Nanobody designs against a PilZ domain protein

The target was a PilZ domain protein from Planctomycetota.

Target sequence: MPLTLGPQAQHEGREHPRIPLPAMYTLLRLRKLDAPHFDRTGHIYDISMSGIRFELDFPLEPGEQVEVKIMLPGSSQLTFSASGTIIRMHTDDECGPVRMGLAFNEFGSINERIKLQQYINYRGFLPEDAPSRAA

Starting nanobody, numbered sequentially like the target: EVQLVESGGGVVQPGGSLRLSCAASGSTVSNRPMAWYRQAPGKQRELVALINSFGGILSADSVKGRFTISRVNAKDTVYLQMNSLRPEDTALYYCYMRVRLGDSFRQYWGQGTLVTVSS

This is the structural model for those sequences.
Amino acid sequence: MPLTLGPQAQHEGREHPRIPLPAMYTLLRLRKLDAPHFDRTGHIYDISMSGIRFELDFPLEPGEQVEVKIMLPGSSQLTFSASGTIIRMHTDDECGPVRMGLAFNEFGSINERIKLQQYINYRGFLPEDAPSRAA
Amino acid sequence: EVQLVESGGGVVQPGGSLRLSCAASGSTVSNRPMAWYRQAPGKQRELVALINSFGGILSADSVKGRFTISRVNAKDTVYLQMNSLRPEDTALYYCYMRVRLGDSFRQYWGQGTLVTVSS
């Protein structure tokens, strides 16, 4: 059983909640950990405490270790950094475009992790004026 | 200086099991991303499994349900339990750890331990 937060531990195998995002209002900057510069940019389609589904100007291979800097829209705009691993996302058929995912490995700070959790929780209970409620 | 030393590789028949160990010295393993990678002859190195800084686990699709990564902080050791082994699992297996230092990272690799699955 992967680590889960608090009371969720009693739910059988429950995954972290994943929320959709209005991709054009997100910003992702990315570097490979062995490179000195954030030379890739992209947009994020959805996010959870465990990772993101996203696109890049130049795609990466699964298994690559990266650092990202992320800006998410909302009434309280959130920015944070994390390191993570590029993963392959499945498509509806094997012929579709390869989608990219990032599994978070480490947040830039404990505060950034807490802020992301609050952002996700707040989106789940926000009134109609929250950023993009299109699920 | 930080060093990672793998052990536990060997020759095993298909369907068998092995447990790889990666012992860290000069650093703790707690709260650090650590992973196993493998490289078969003529192929690119690929991620097998990773345990992240908060205990989350990621596994390659090709090994899900068969391989399990785990960490024992008191021993500064990460393990890879490999069950239901197949000939395509034959590879040199490398341990990986990364340590964040402020705004930079240091990445550490072990020397590798060879796993051969053959009858």

The structures and effects described here are unverified predictions from a structural model, not measurements.

The first mutant, with S53->A in CDR2 and R100->L in CDR3, was predicted to bind better than the starting design. A53 kept the main-chain hydrogen bond to target N105 and the contact with target E106, giving up serine's additional bond to the N105 backbone. L100 still lay against target G108 but no longer hydrogen-bonded to it. Binder F54 gained contact with target N105 and E106, so closer packing may have outweighed the lost bonds. Both changes were carried forward, with neither tested alone.

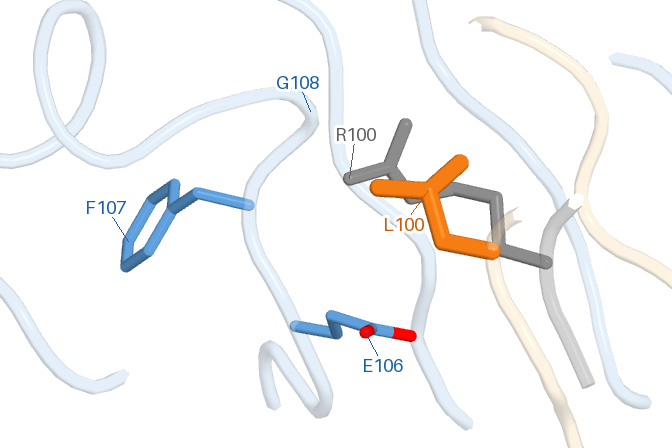
R100->L beside target E106, F107 and G108, with the old side chain gray, the new one orange and target residues blue. Here and below, any dashes link polar atoms that lie close in one sampled model; only those that persist from model to model count as bonds in the text.

The N52->S, I57->W, F105->M mutant was expected to bind much more weakly than the parent. The model could not place it reliably. In CDR2, N52 had hydrogen-bonded to the backbone of target F104, and I57 had paired its backbone with target G6. In CDR3, F105 had rested on target E67, A82, S83 and E106. A shorter serine, a bulky tryptophan or the missing ring could each have been responsible.

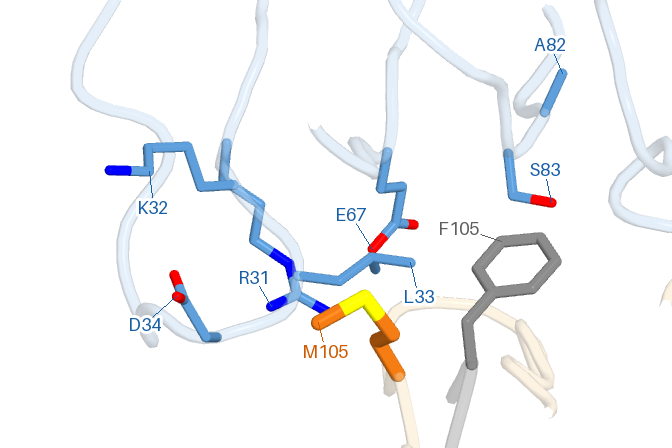
F105->M laid onto the parent's pose, near target L33, E67, A82 and S83.

With P33->N installed in CDR1, the nanobody was predicted to be a far inferior binder. Proline had sat against target N105 and E106, and the mutant had no dependable docking. The compact ring probably supplied both a close fit and a backbone restraint that asparagine lacked.

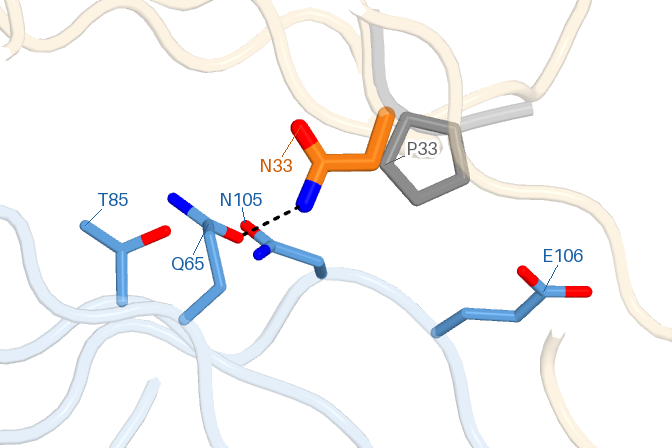
P33->N near target N105 and E106.

Combining F54->I, Y96->P and R98->K had a strongly unfavorable predicted effect, leaving the binding mode unresolved. F54 had covered target N105 through F107 and helix residue R113. In CDR3, Y96 had touched target Q65, while R98 had hydrogen-bonded to target Q65, S83 and N105. Lysine retained the charge without arginine's hydrogen-bonding geometry, but the loss of both aromatic rings could equally explain the result.

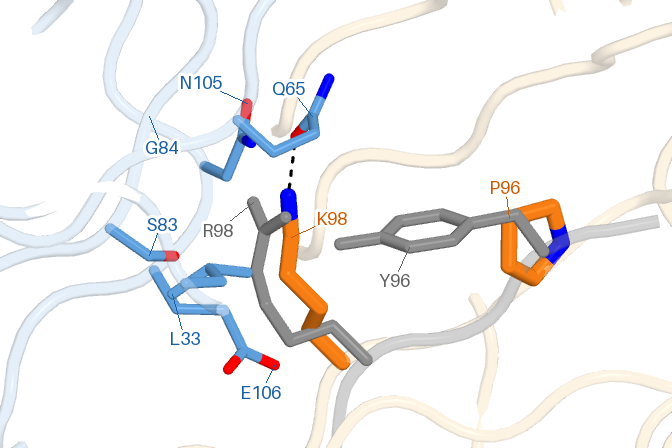
R98->K and Y96->P near target L33, Q65, S83 and N105.

The P33->R, R98->T, F105->N mutant was computed to bind far worse, and no convincing complex emerged. It removed the proline beside target N105 and the ring over target A82 and S83. Threonine was also likely too short to reach all of R98's partners.

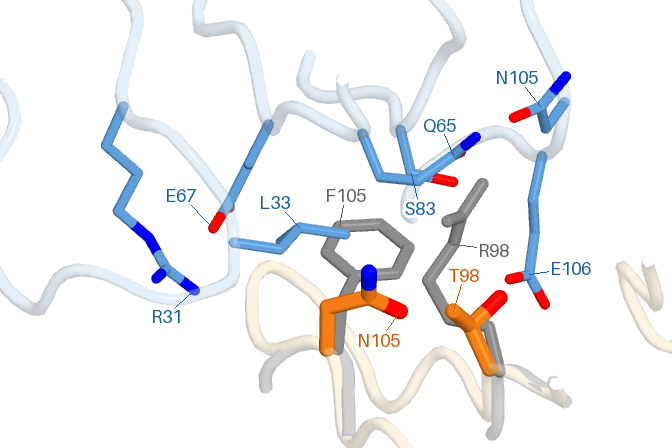
F105->N and R98->T laid onto the parent's pose, near target Q65, E67, S83 and N105.

For L50->E, L58->N and L100->Y together, much weaker binding was expected. The mutant's position on the target was uncertain. In CDR2, L50 had met target N105, and L58 had lain on target L5, T85, I87 and A103. Polar replacements plausibly suited these packing sites poorly, although the larger ring at 100, where leucine had touched target G108, may also have contributed.

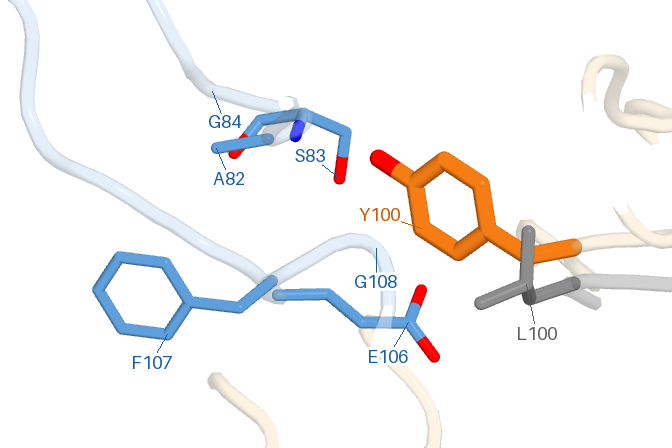
L100->Y laid onto the parent's pose, near target E106, F107 and G108.

Carrying N31->S, S59->N and F105->H, the nanobody was modelled as a far poorer binder, without a trustworthy pose. N31 in CDR1 had only grazed target E106, whereas S59 in CDR2 had paired its backbone with target T4. Histidine offered a smaller, more polar ring at 105. Those latter two sites seemed the likelier sources of the loss.

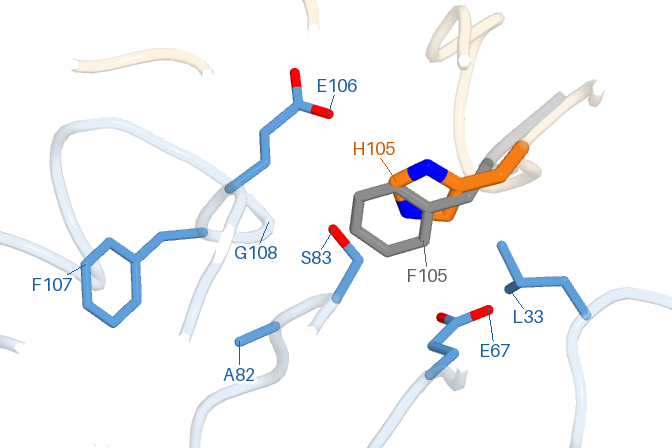
F105->H near target E67, A82, S83 and E106.

The predicted effect of L100->M alone was strongly unfavorable. Methionine touched target G108 as leucine had, and binder K64 gained contact with target T4, but binder R98 lost its hydrogen bond and packing with target N105. That indirect loss may have mattered, though the contacts hardly explained so large a drop.

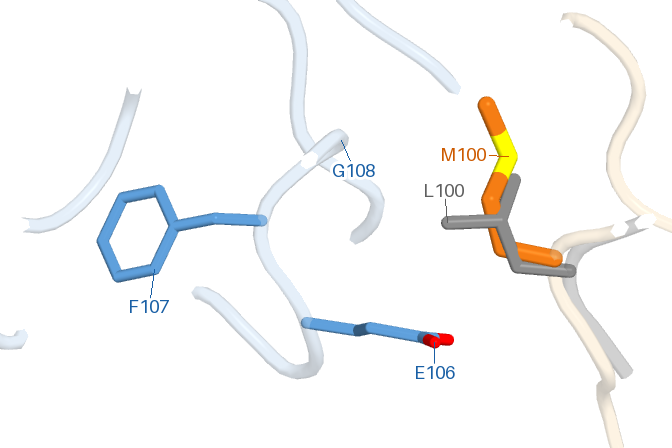
L100->M beside target E106, F107 and G108.

The F105->E mutant was predicted to bind much worse than the parent and could not be docked with confidence. It put a carboxylate where phenylalanine had lain against target E67 and E106. Charge repulsion, along with lost packing on target A82 and S83, was a reasonable explanation.

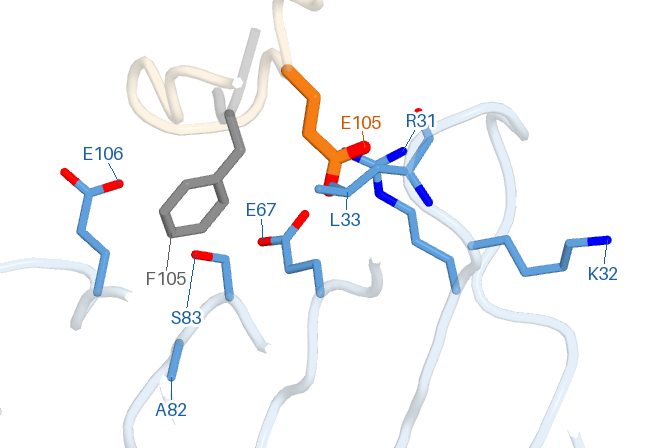
F105->E laid onto the parent's pose, near target E67, A82, S83 and E106.

The I57->L, R98->P, L100->F mutant was expected to bind far more weakly. L57 lost the backbone bond to target G6 and only brushed target L5 and E12. P98, unable to donate hydrogen bonds, lost those to target Q65, S83 and N105 and kept just a faint contact with target L33. F100 lay on target E67 and S83 instead of G108, which apparently did not compensate.

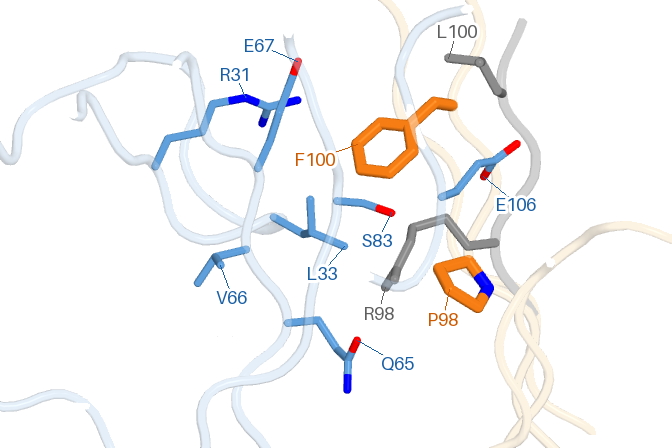
R98->P and L100->F near target L33, Q65, E67 and S83.

With S59->P in place, the nanobody was predicted to be a much inferior binder. Proline has no backbone NH, and the main-chain bond to target T4 disappeared. In the framework, binder L47 also lost target L3, and binder D61 lost its bonds to target P2 and T4. The change appeared to release the target's N-terminal segment from this side of the nanobody.

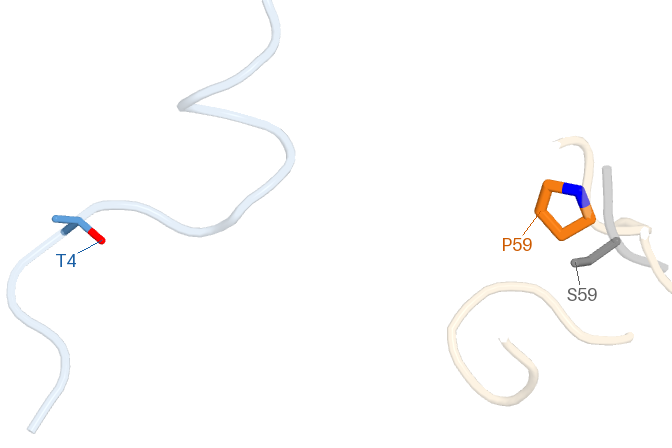
S59->P near target T4.

Together, N52->L, S59->L and R98->Y had a severely unfavorable computed effect, and no reliable arrangement was found. Leucine could not reproduce N52's side-chain bond to target F104, and a rigid tyrosine was unlikely to serve all of R98's polar partners. Leucine at 59 could in principle still pair with target T4, so its role was unclear.

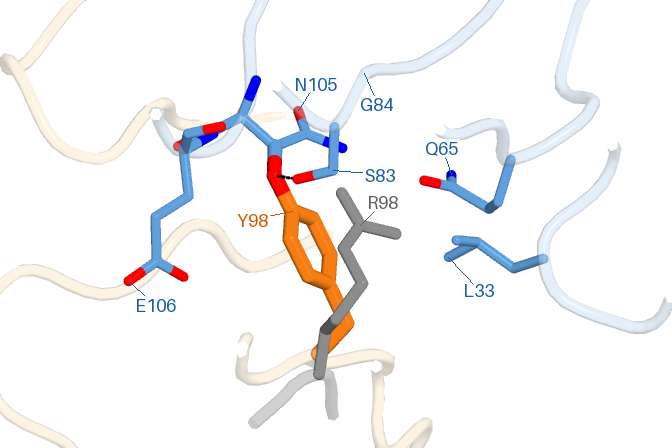
R98->Y near target Q65, S83 and N105.

The P33->A, L100->R mutant was modelled as binding far worse, with its docking left in doubt. Arginine at 100 had been compatible with the starting complex, where it bonded to target G108. Suspicion therefore fell mainly on losing the proline against target N105 and E106, in line with P33->N.

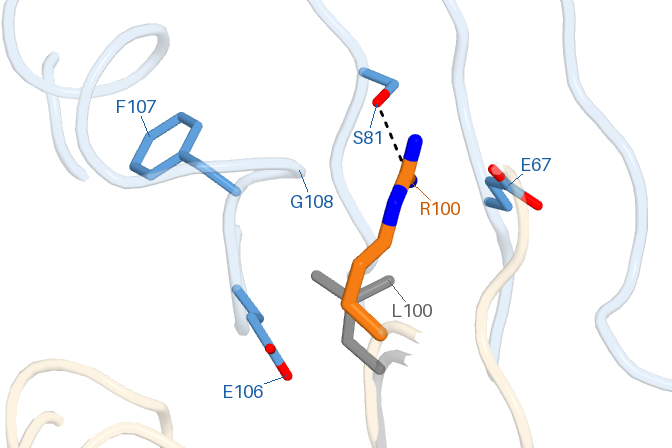
L100->R near target E106, F107 and G108.

Together, P33->E, L50->I and L58->W were expected to weaken binding greatly. The model settled on no clear complex. Glutamate replaced the proline next to acidic target E106, isoleucine altered the shape facing target N105, and tryptophan may have crowded target L5, T85 and I87. Their effects could not be separated.

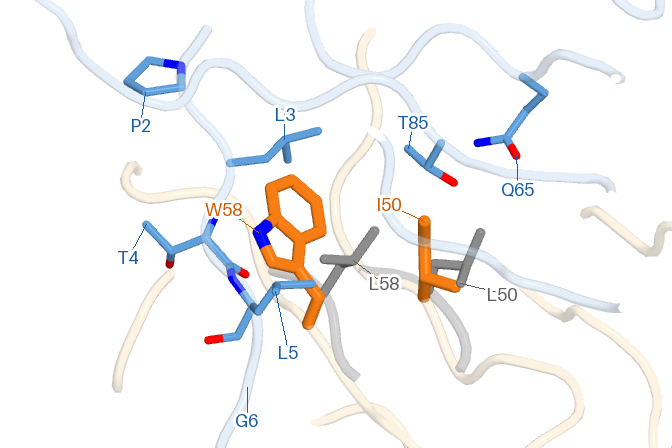
L58->W and L50->I laid onto the parent's pose, near target L5, Q65 and T85.

With P33->A and L50->A installed, the nanobody was again predicted to be far inferior and lacked a credible pose. Both original side chains had pressed against target N105. Trimming them probably left it poorly enclosed, although losing the proline might have sufficed.

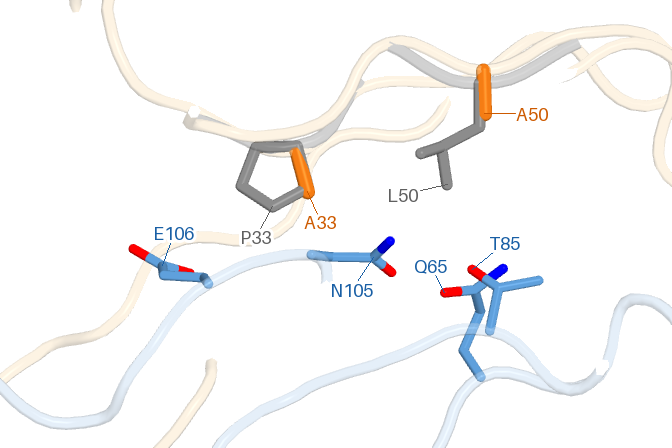
P33->A and L50->A laid onto the parent's pose, near target N105 and E106.

The predicted effect of F54->Y, L100->R and S104->G was favorable. Y54 kept the ring's contacts with target E106, F107 and R113, lost N105, and added a hydrogen bond to the F107 backbone. R100, in place of leucine's contact with target G108, formed a salt bridge with target E106 and also bonded to the F107 backbone. G104 in CDR3 lightly touched target R31, where serine had made no stable contact. The pose shifted, with binder L50 moving from target N105 to T85 and binder D61 bonding to target H90. The new polar contacts plausibly drove the gain, but no change was isolated. This mutant became the parent.

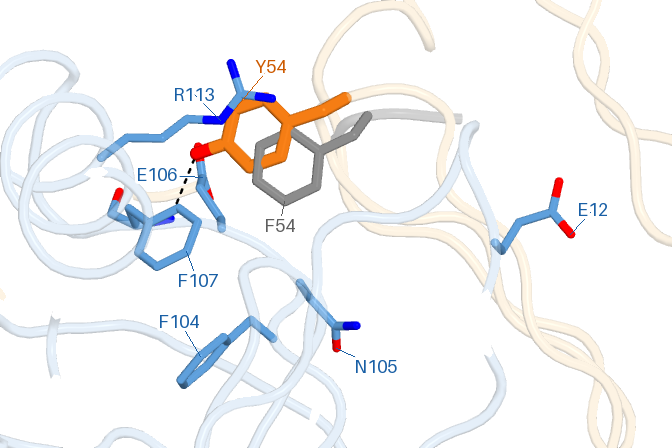
F54->Y near target E106, F107 and R113.

The R98->Q mutant was predicted to bind better than this new parent and was kept. Glutamine retained the contact with target L33 and the hydrogen bonds to target Q65, S83 and N105. Arginine had formed no salt bridge here, so a shorter, neutral amide may have met the same needs at less cost in burying charge. The pose shifted again: binder L50 returned to target N105, binder L58 regained target T85 and binder F105 reached target A82, while the bond to target H90 was lost.

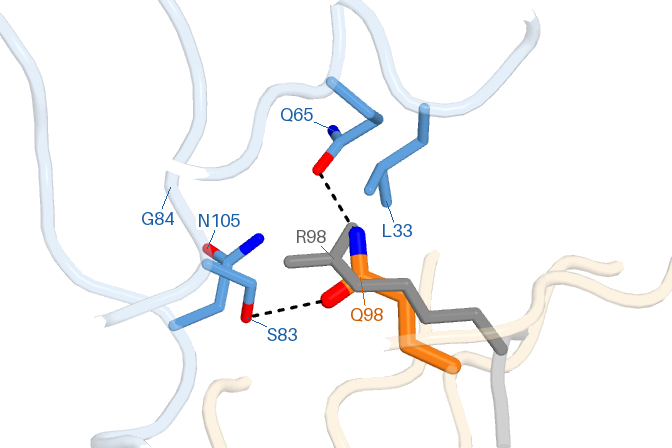
R98->Q near target L33, Q65, S83 and N105.

This was the best design overall, with a confidently modelled interface and far better predicted binding than the start. It differed by S53->A, F54->Y, R98->Q and S104->G, with position 100 back at arginine.

Final sequence: EVQLVESGGGVVQPGGSLRLSCAASGSTVSNRPMAWYRQAPGKQRELVALINAYGGILSADSVKGRFTISRVNAKDTVYLQMNSLRPEDTALYYCYMQVRLGDGFRQYWGQGTLVTVSS

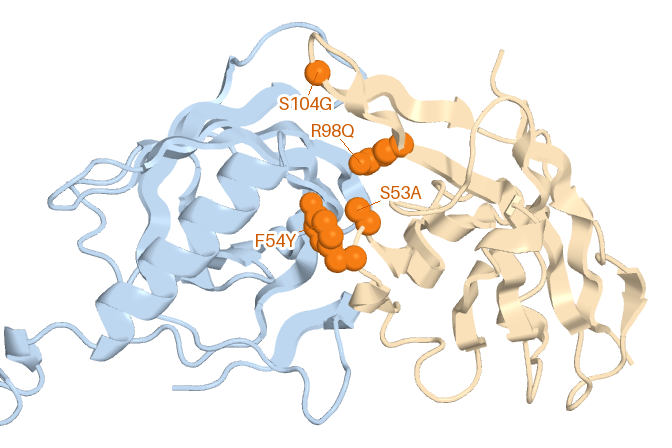
The final complex, with the target pale blue, the binder pale orange and side chains that differ from the start as orange spheres.

The predictions favored a binder built around the target's F104 to G108 stretch and the neighboring strand residues Q65 and S83. On the binder, that meant proline at 33 and leucine at 50 against target N105, asparagine at 52 and the backbone of 53 for hydrogen bonds, and an aromatic ring at 54 near target F107 and R113. Position 98 suited a side chain able to bond to target Q65, S83 and N105, with glutamine preferred over arginine. Phenylalanine at 105 and leucine at 58 supplied packing, and framework Y37 bonded to target G63 and Q65. Position 100 depended on context, with arginine pairing with target E106 in the best design.

The clearest changes to avoid, each computed alone in the earlier parent, were asparagine at 33, proline at 59, methionine at 100 and glutamate at 105. Every mutant that replaced P33 or F105 fared poorly in the predictions. The preferences at 50, 52, 53, 54 and 58 were less certain, because those positions were only ever changed in combination.